Mutating a minibinder against the core-binding domain of XerC

The site on the core-binding domain of the tyrosine recombinase XerC, from Listeria monocytogenes serotype 4b, is a helical surface where aliphatic and aromatic side chains lie among arginines and a lysine. A binder has to cover the nonpolar groups while leaving the charged ones access to water or a polar partner. The starting design is a 93-residue minibinder that meets this surface mainly with its second helix. All structures and binding effects described here, however plausible, are computed and have not been measured.

Target sequence: IQEGKLEQQFFDYLHSERNYSVNTSTAYENDLLDFRRFLNEQAITTYQQVTFLDVRIYLTELKQKSFSRTTVARKISSLRSFYTFLL

Starting binder sequence: MSEFRKELKAAVELAKKSKDKNIIKTILALFWFVLDNPDLIDDPDFKIDTSKSPEVFEALLSGSGEAAAELLKKMGLDSDDIKDFVELGKLIQ

Here is the predicted structure of the unmutated complex.
Amino acid sequence: IQEGKLEQQFFDYLHSERNYSVNTSTAYENDLLDFRRFLNEQAITTYQQVTFLDVRIYLTELKQKSFSRTTVARKISSLRSFYTFLL
Amino acid sequence: MSEFRKELKAAVELAKKSKDKNIIKTILALFWFVLDNPDLIDDPDFKIDTSKSPEVFEALLSGSGEAAAELLKKMGLDSDDIKDFVELGKLIQ
């Protein structure tokens, strides 16, 4: 992924427009970076190349890990927030 | 649960102004995943029947809004959430 400016714009948006706490903003930032790691493993280079099928694979993998229900839900919320921001 | 509904409504309103159908489709998948996995909402009063959730997604993707609405109603979603999901499906056509 070569989308550092877009990622920073989203991080700024979380801080300024959503008025999230530092902890919430940091969690969302880490969640997006985890998604970025998954996309890099799939050789996907832009967030616009991501299909709904790629996202379904990622979400299924999240469920298979030892994450708590709350952690999985938060990771999904961060992605919803990110893709809504991209609209 | 109220946060999920707020996000869904906001996403629909933004999607109405967007031309990026791939992003809208991705957003639809993200909200649908919660319907397929209702335990992800920490609300004991949120109970839906997931037996038809794959059929809902296919109906939304194909533009079969009436079929999707009937399936969502049978799953136990309220009318406002049903309208929002159906609208997302229309916007990707």

Each variant is made from the current lead and compared with it, beginning with the starting design. Mutations are always in the binder.

The variant with E3->D, K25->E and L30->Q is expected to be a much weaker binder. L30, in helix 2, sits among target V55, L59, L79, R80 and Y83. Glutamine keeps only L79 and R80 of these, adding a hydrogen bond to the R80 backbone. Binder position 25 still touches target F52, and position 3 has no lasting contact in either form. Burying a polar amide is a likely cost, although the mutations are not separated.

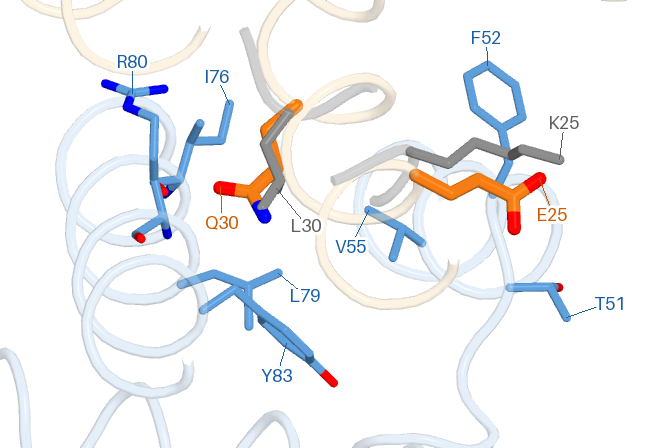
Binder mutations L30->Q and K25->E, with old side chains in gray and new ones in orange, beside target residues in blue, including F52, V55, L79, R80 and Y83. The close-ups each come from a single predicted structure, whose polar contacts are dashed; the description keeps to bonds found in a majority of the models.

With L30->W, N37->Q and L40->Y, predicted affinity decreases. The tryptophan reaches target F35 but gives up L59. In the loop after helix 2, glutamine loses the hydrogen bond that N37 makes to target K63, while the tyrosine spreads from target V72 onto A73 and I76. The larger side chains may gain reach at the expense of fit.

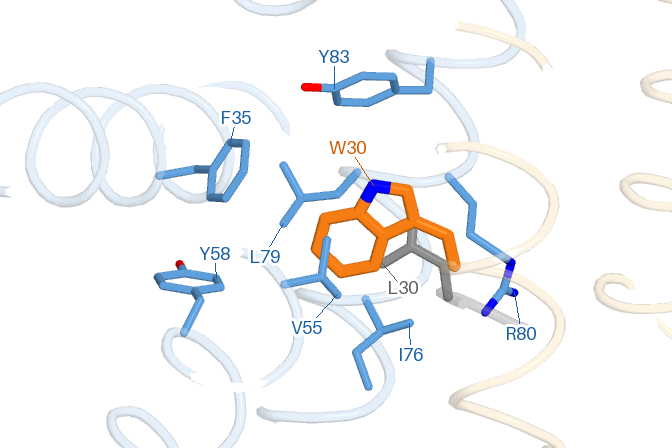
L30->W among target residues including F35, V55, L79, R80 and Y83.

W32->P is strongly disfavored by the calculation. W32 only grazes target R56, yet its replacement costs binder N22 its hydrogen bonds to the backbone of target Q48 and V50, and binder K25 its contact with target F52. Proline lacks a backbone NH and probably distorts helix 2, which carries these residues.

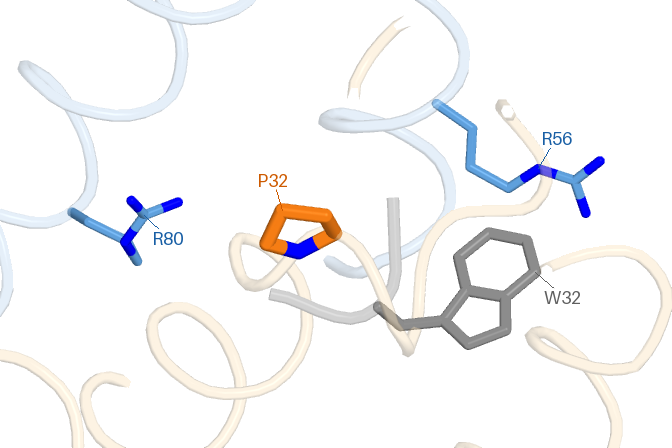
W32->P with target R56 and R80.

L40->W is predicted to impair binding. The loop leucine rests against target V72, and tryptophan adds K63 and I76. Elsewhere, binder T26 parts from target V55 and binder L30 from target L59, suggesting that the large ring shifts helix 2 in its seat.

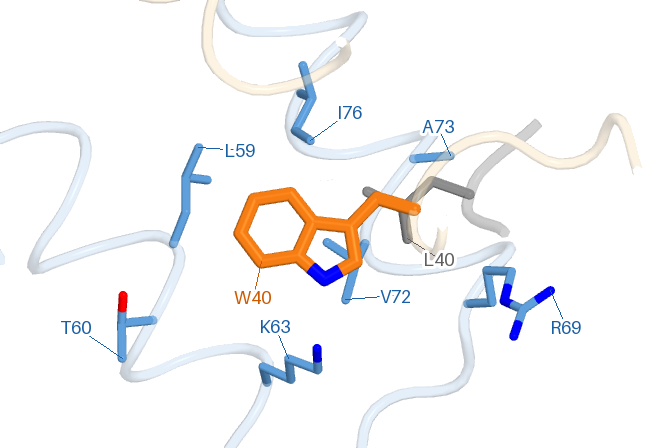
L40->W near target residues including K63, V72 and I76.

S18->L is computed to be highly unfavorable. The serine, in the loop before helix 2, lies at the edge of target L87. Leucine engages it fully, but binder T26, L30 and F57 lose their contacts with target V55, L59 and R56, respectively. The local gain appears to disturb the wider interface.

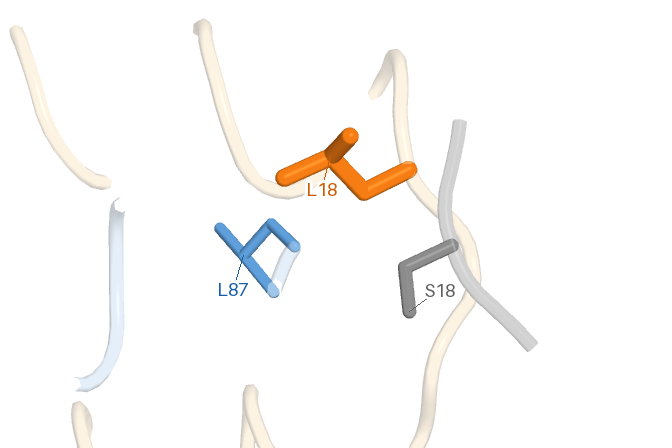
S18->L beside target L87.

Combining K25->Y, T26->Y and F57->W sharply decreases predicted affinity. In the current lead, K25 and F57 flank target F52, and T26 lies against target V55 and Y83. The variant cannot be placed reliably on the target, so its contacts are unknown. Crowding by the larger rings is one possible cause.

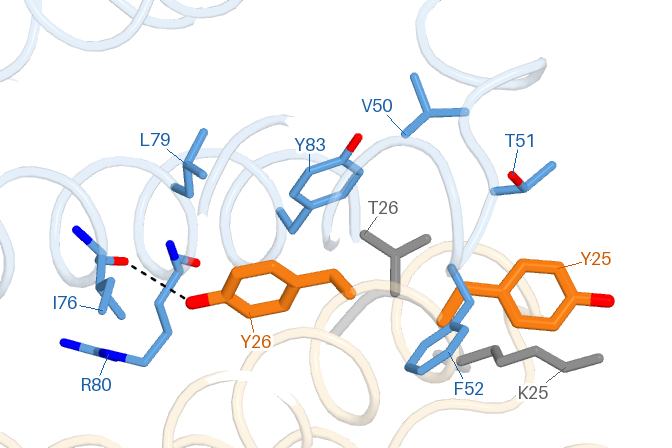
T26->Y and K25->Y with target residues including V50, F52 and Y83.

T26->V is predicted to improve binding. Valine has nearly the shape of threonine, with a methyl in place of the hydroxyl. It keeps target V55 and Y83 and adds V50 and T51, while binder L40 picks up target A73. This largely nonpolar pocket seems to prefer a side chain that sheds water easily. The variant becomes the current lead, and V26 is carried forward.

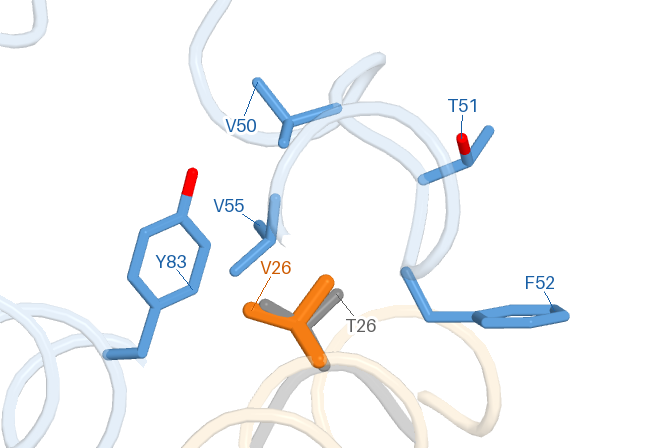
T26->V among target V50, T51, F52, V55 and Y83.

A11->Y is expected to give a far weaker binder. The helix 1 alanine just brushes target T84 and L87. Tyrosine settles against L87, but binder L14 and I27 both lose that residue, and binder V26 loses target V50. The ring probably displaces neighbors that already cover this patch.

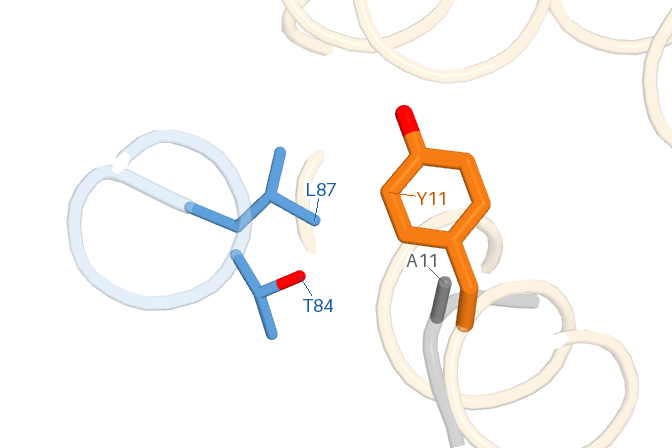
A11->Y beside target T84 and L87.

K25->S is disfavored by the calculation. Both side chains touch target F52, so the contacts do not explain the difference. Lysine's long methylene chain may cover the ring better, and serine is also a poorer helix former.

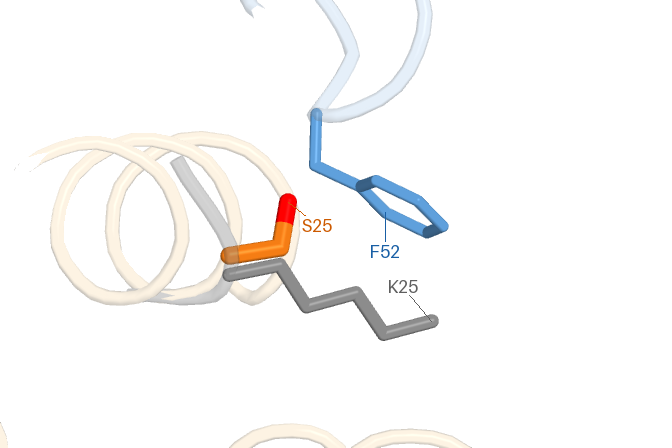
K25->S next to target F52.

Together, L30->R, D39->E and F57->R are predicted to impair binding severely. In the current lead, L30 is enclosed by target V55, L59, L79 and R80, loop residue D39 meets target R69, and F57 in helix 3 leans on target F52 and R56. No dependable bound arrangement emerges for the variant. A positive charge buried beside target R80 would plausibly be costly, but this variant alone cannot assign the cause.

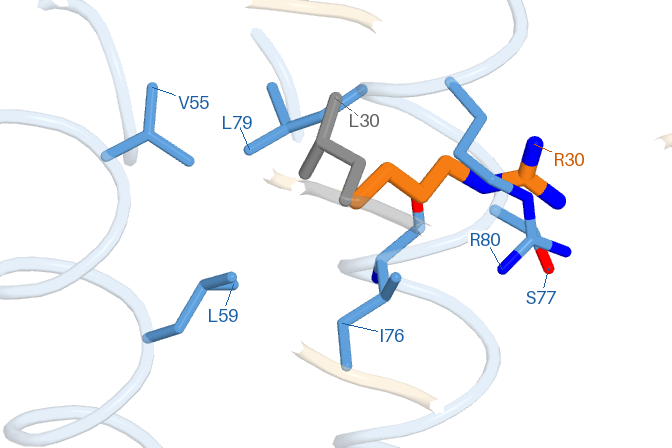
L30->R, overlaid on the pose of the current lead, with target residues including V55, L59, L79 and R80.

For L40->F, predicted affinity decreases. The ring keeps target V72 but trades A73 for K63 and R69, and binder L30 loses target L59. As with tryptophan, an aromatic group in this loop seems to loosen packing along helix 2.

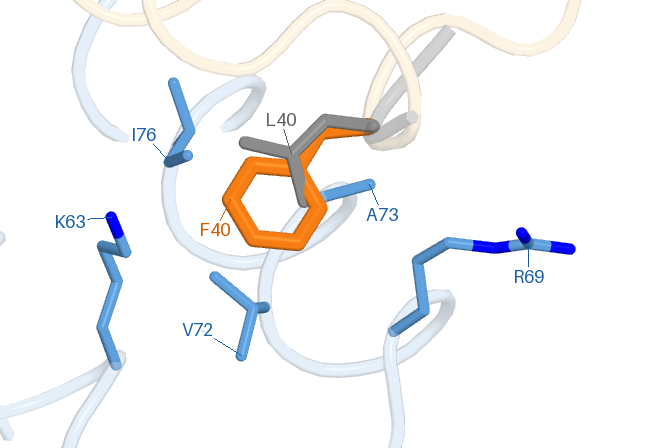
L40->F with target K63, R69, V72, A73 and I76.

F31->Y leaves predicted affinity essentially unchanged. Either ring lies against target R80 from helix 2, and the added hydroxyl finds no new partner on the target. The current lead keeps F31.

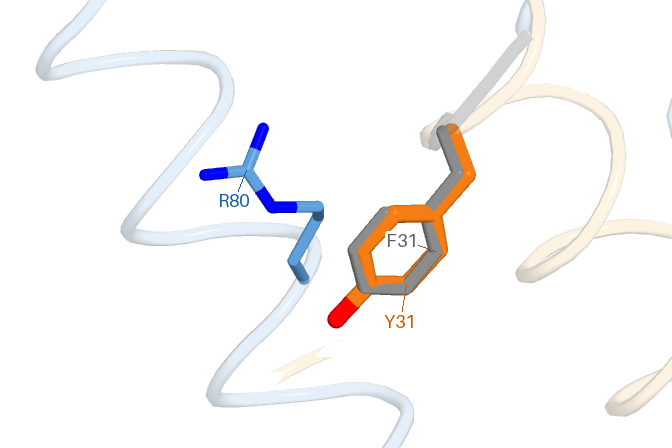
F31->Y beside target R80.

L40->W, now in the presence of V26, is computed to be unfavorable. Tryptophan again touches target K63, V72 and I76, giving up A73, and binder positions 26 and 30 again lose target V55 and L59. The repeated pattern supports the idea that bulk here pushes the helix out of position.

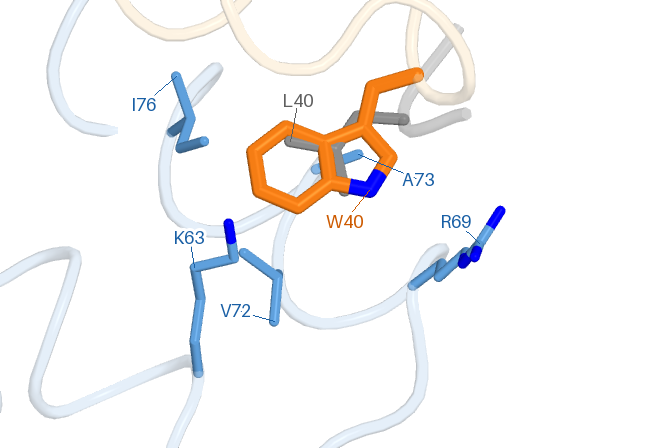
L40->W in the V26 background, with target K63, R69, V72, A73 and I76.

V26->L greatly decreases predicted affinity. Leucine touches the same target residues as valine, namely V50, T51, V55 and Y83, but binder L40 loses target A73 and binder F57 loses target R56. Nonpolar character alone does not seem to be enough, and the pocket probably calls for valine's compact, beta-branched shape.

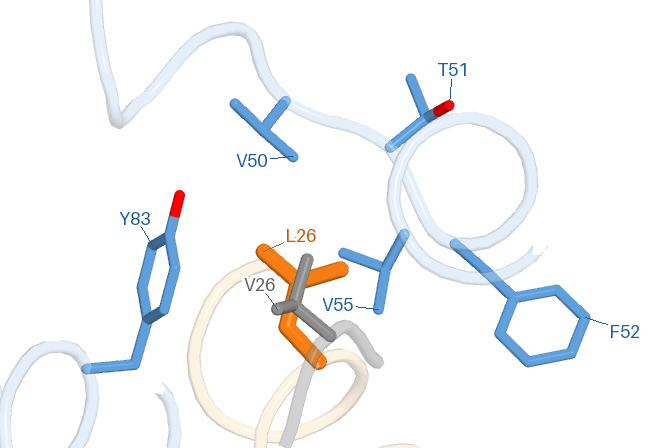
V26->L among target V50, T51, F52, V55 and Y83.

The variant with D20->N, D39->E and F57->R is expected to be a stronger binder. N20, in the loop before helix 2, hydrogen bonds to target Q48, which the aspartate scarcely reaches. The longer E39 keeps the backbone hydrogen bond to target R69 and adds a salt bridge to target K63. R57 retains contact with target F52 and R56, despite bringing a positive charge close to the latter. Binder L28 and W32 also close around target F52, and binder A29 meets target V55, while binder N22 loses its hydrogen bonds to the target backbone and binder L14 loses target L87.

The new polar pairings may outweigh those losses, though no single mutation can be credited. Because D39->E and F57->R are accommodated here, L30->R looks like the main liability in the earlier variant that shares them. N20, E39 and R57 join V26 in the current lead.

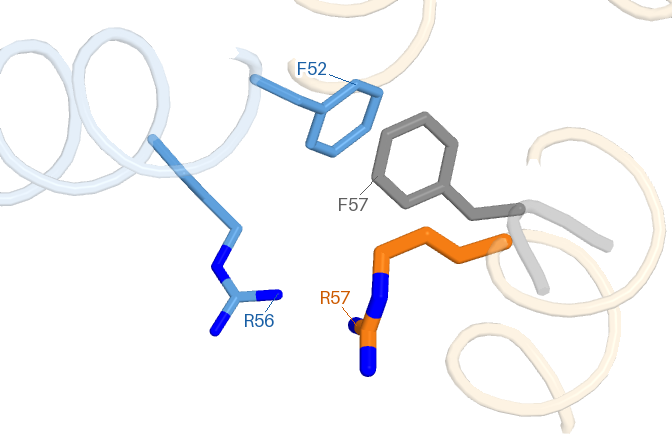
F57->R beside target F52 and R56.

I27->K is computed to be very unfavorable. The helix 2 isoleucine covers target Y83 and L87. Lysine keeps Y83 but leaves L87, forming hydrogen bonds to target T84 and the R80 backbone. These probably do not repay the lost nonpolar cover and the cost of partly desolvating a charge.

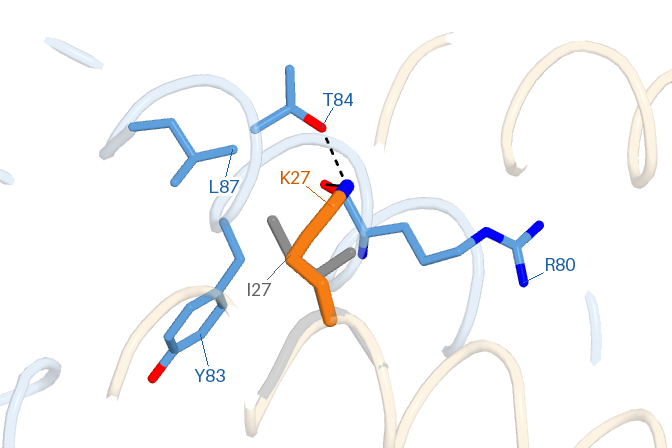
I27->K with target R80, Y83, T84 and L87.

The combination of E7->T, S18->E and N37->I is heavily disfavored by the calculation. Threonine removes the salt bridge from helix 1 to target R80. Isoleucine still touches target K63 but cannot keep the hydrogen bond, and E18 puts a carboxylate against nonpolar target L87. Binder I23 also loses target Y83 and L86. A new salt bridge from binder E39 to target R69 apparently does not compensate, and the share of each mutation is unresolved.

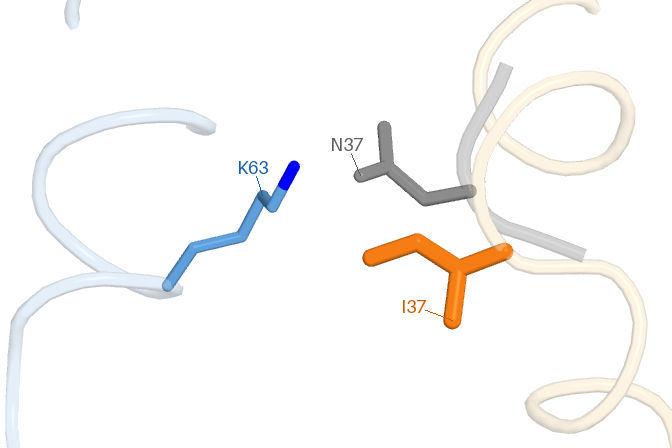
N37->I beside target K63.

The best design overall carries D20->N, T26->V, D39->E and F57->R. It is predicted to bind more strongly than the starting design, and its interface is modelled with confidence.

Final binder sequence: MSEFRKELKAAVELAKKSKNKNIIKVILALFWFVLDNPELIDDPDFKIDTSKSPEVREALLSGSGEAAAELLKKMGLDSDDIKDFVELGKLIQ

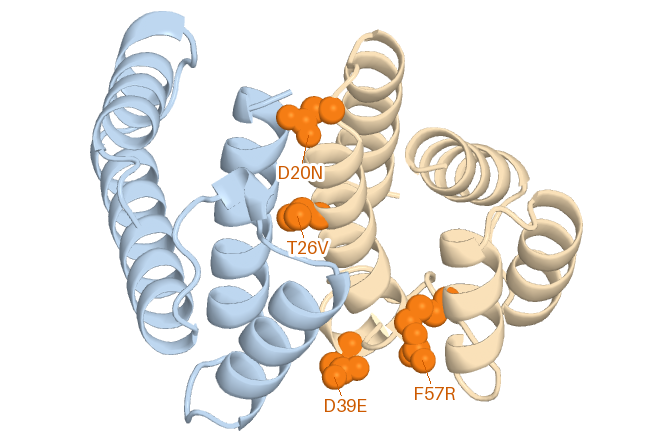
The whole final complex, with the target in pale blue, the binder in pale orange and the side chains that differ from the start as orange spheres.

For this target, the predictions favor an unbroken binder helix with a closely fitted nonpolar face. That means valine at position 26 against target V50, V55 and Y83, isoleucine at 27 over target Y83 and L87, and leucine at 30 among target V55, L79 and R80. Binder I23 and F33 extend this face, though neither is varied. Lysine is preferred to serine at 25 beside target F52, and position 31 accepts phenylalanine or tyrosine. In the following loop, leucine at 40 suits target V72 better than the aromatic residues tried.

Around that face, the favored design pairs binder E7 with target R80, binder N37 and E39 with target K63, and binder N20 with target Q48, although the evidence for these comes only from combined mutations. The predictions argue against polar or charged side chains in the nonpolar face, proline within helix 2, and added bulk at binder positions 11, 18, 26 and 40, where a larger side chain tends to cost packing elsewhere in the interface.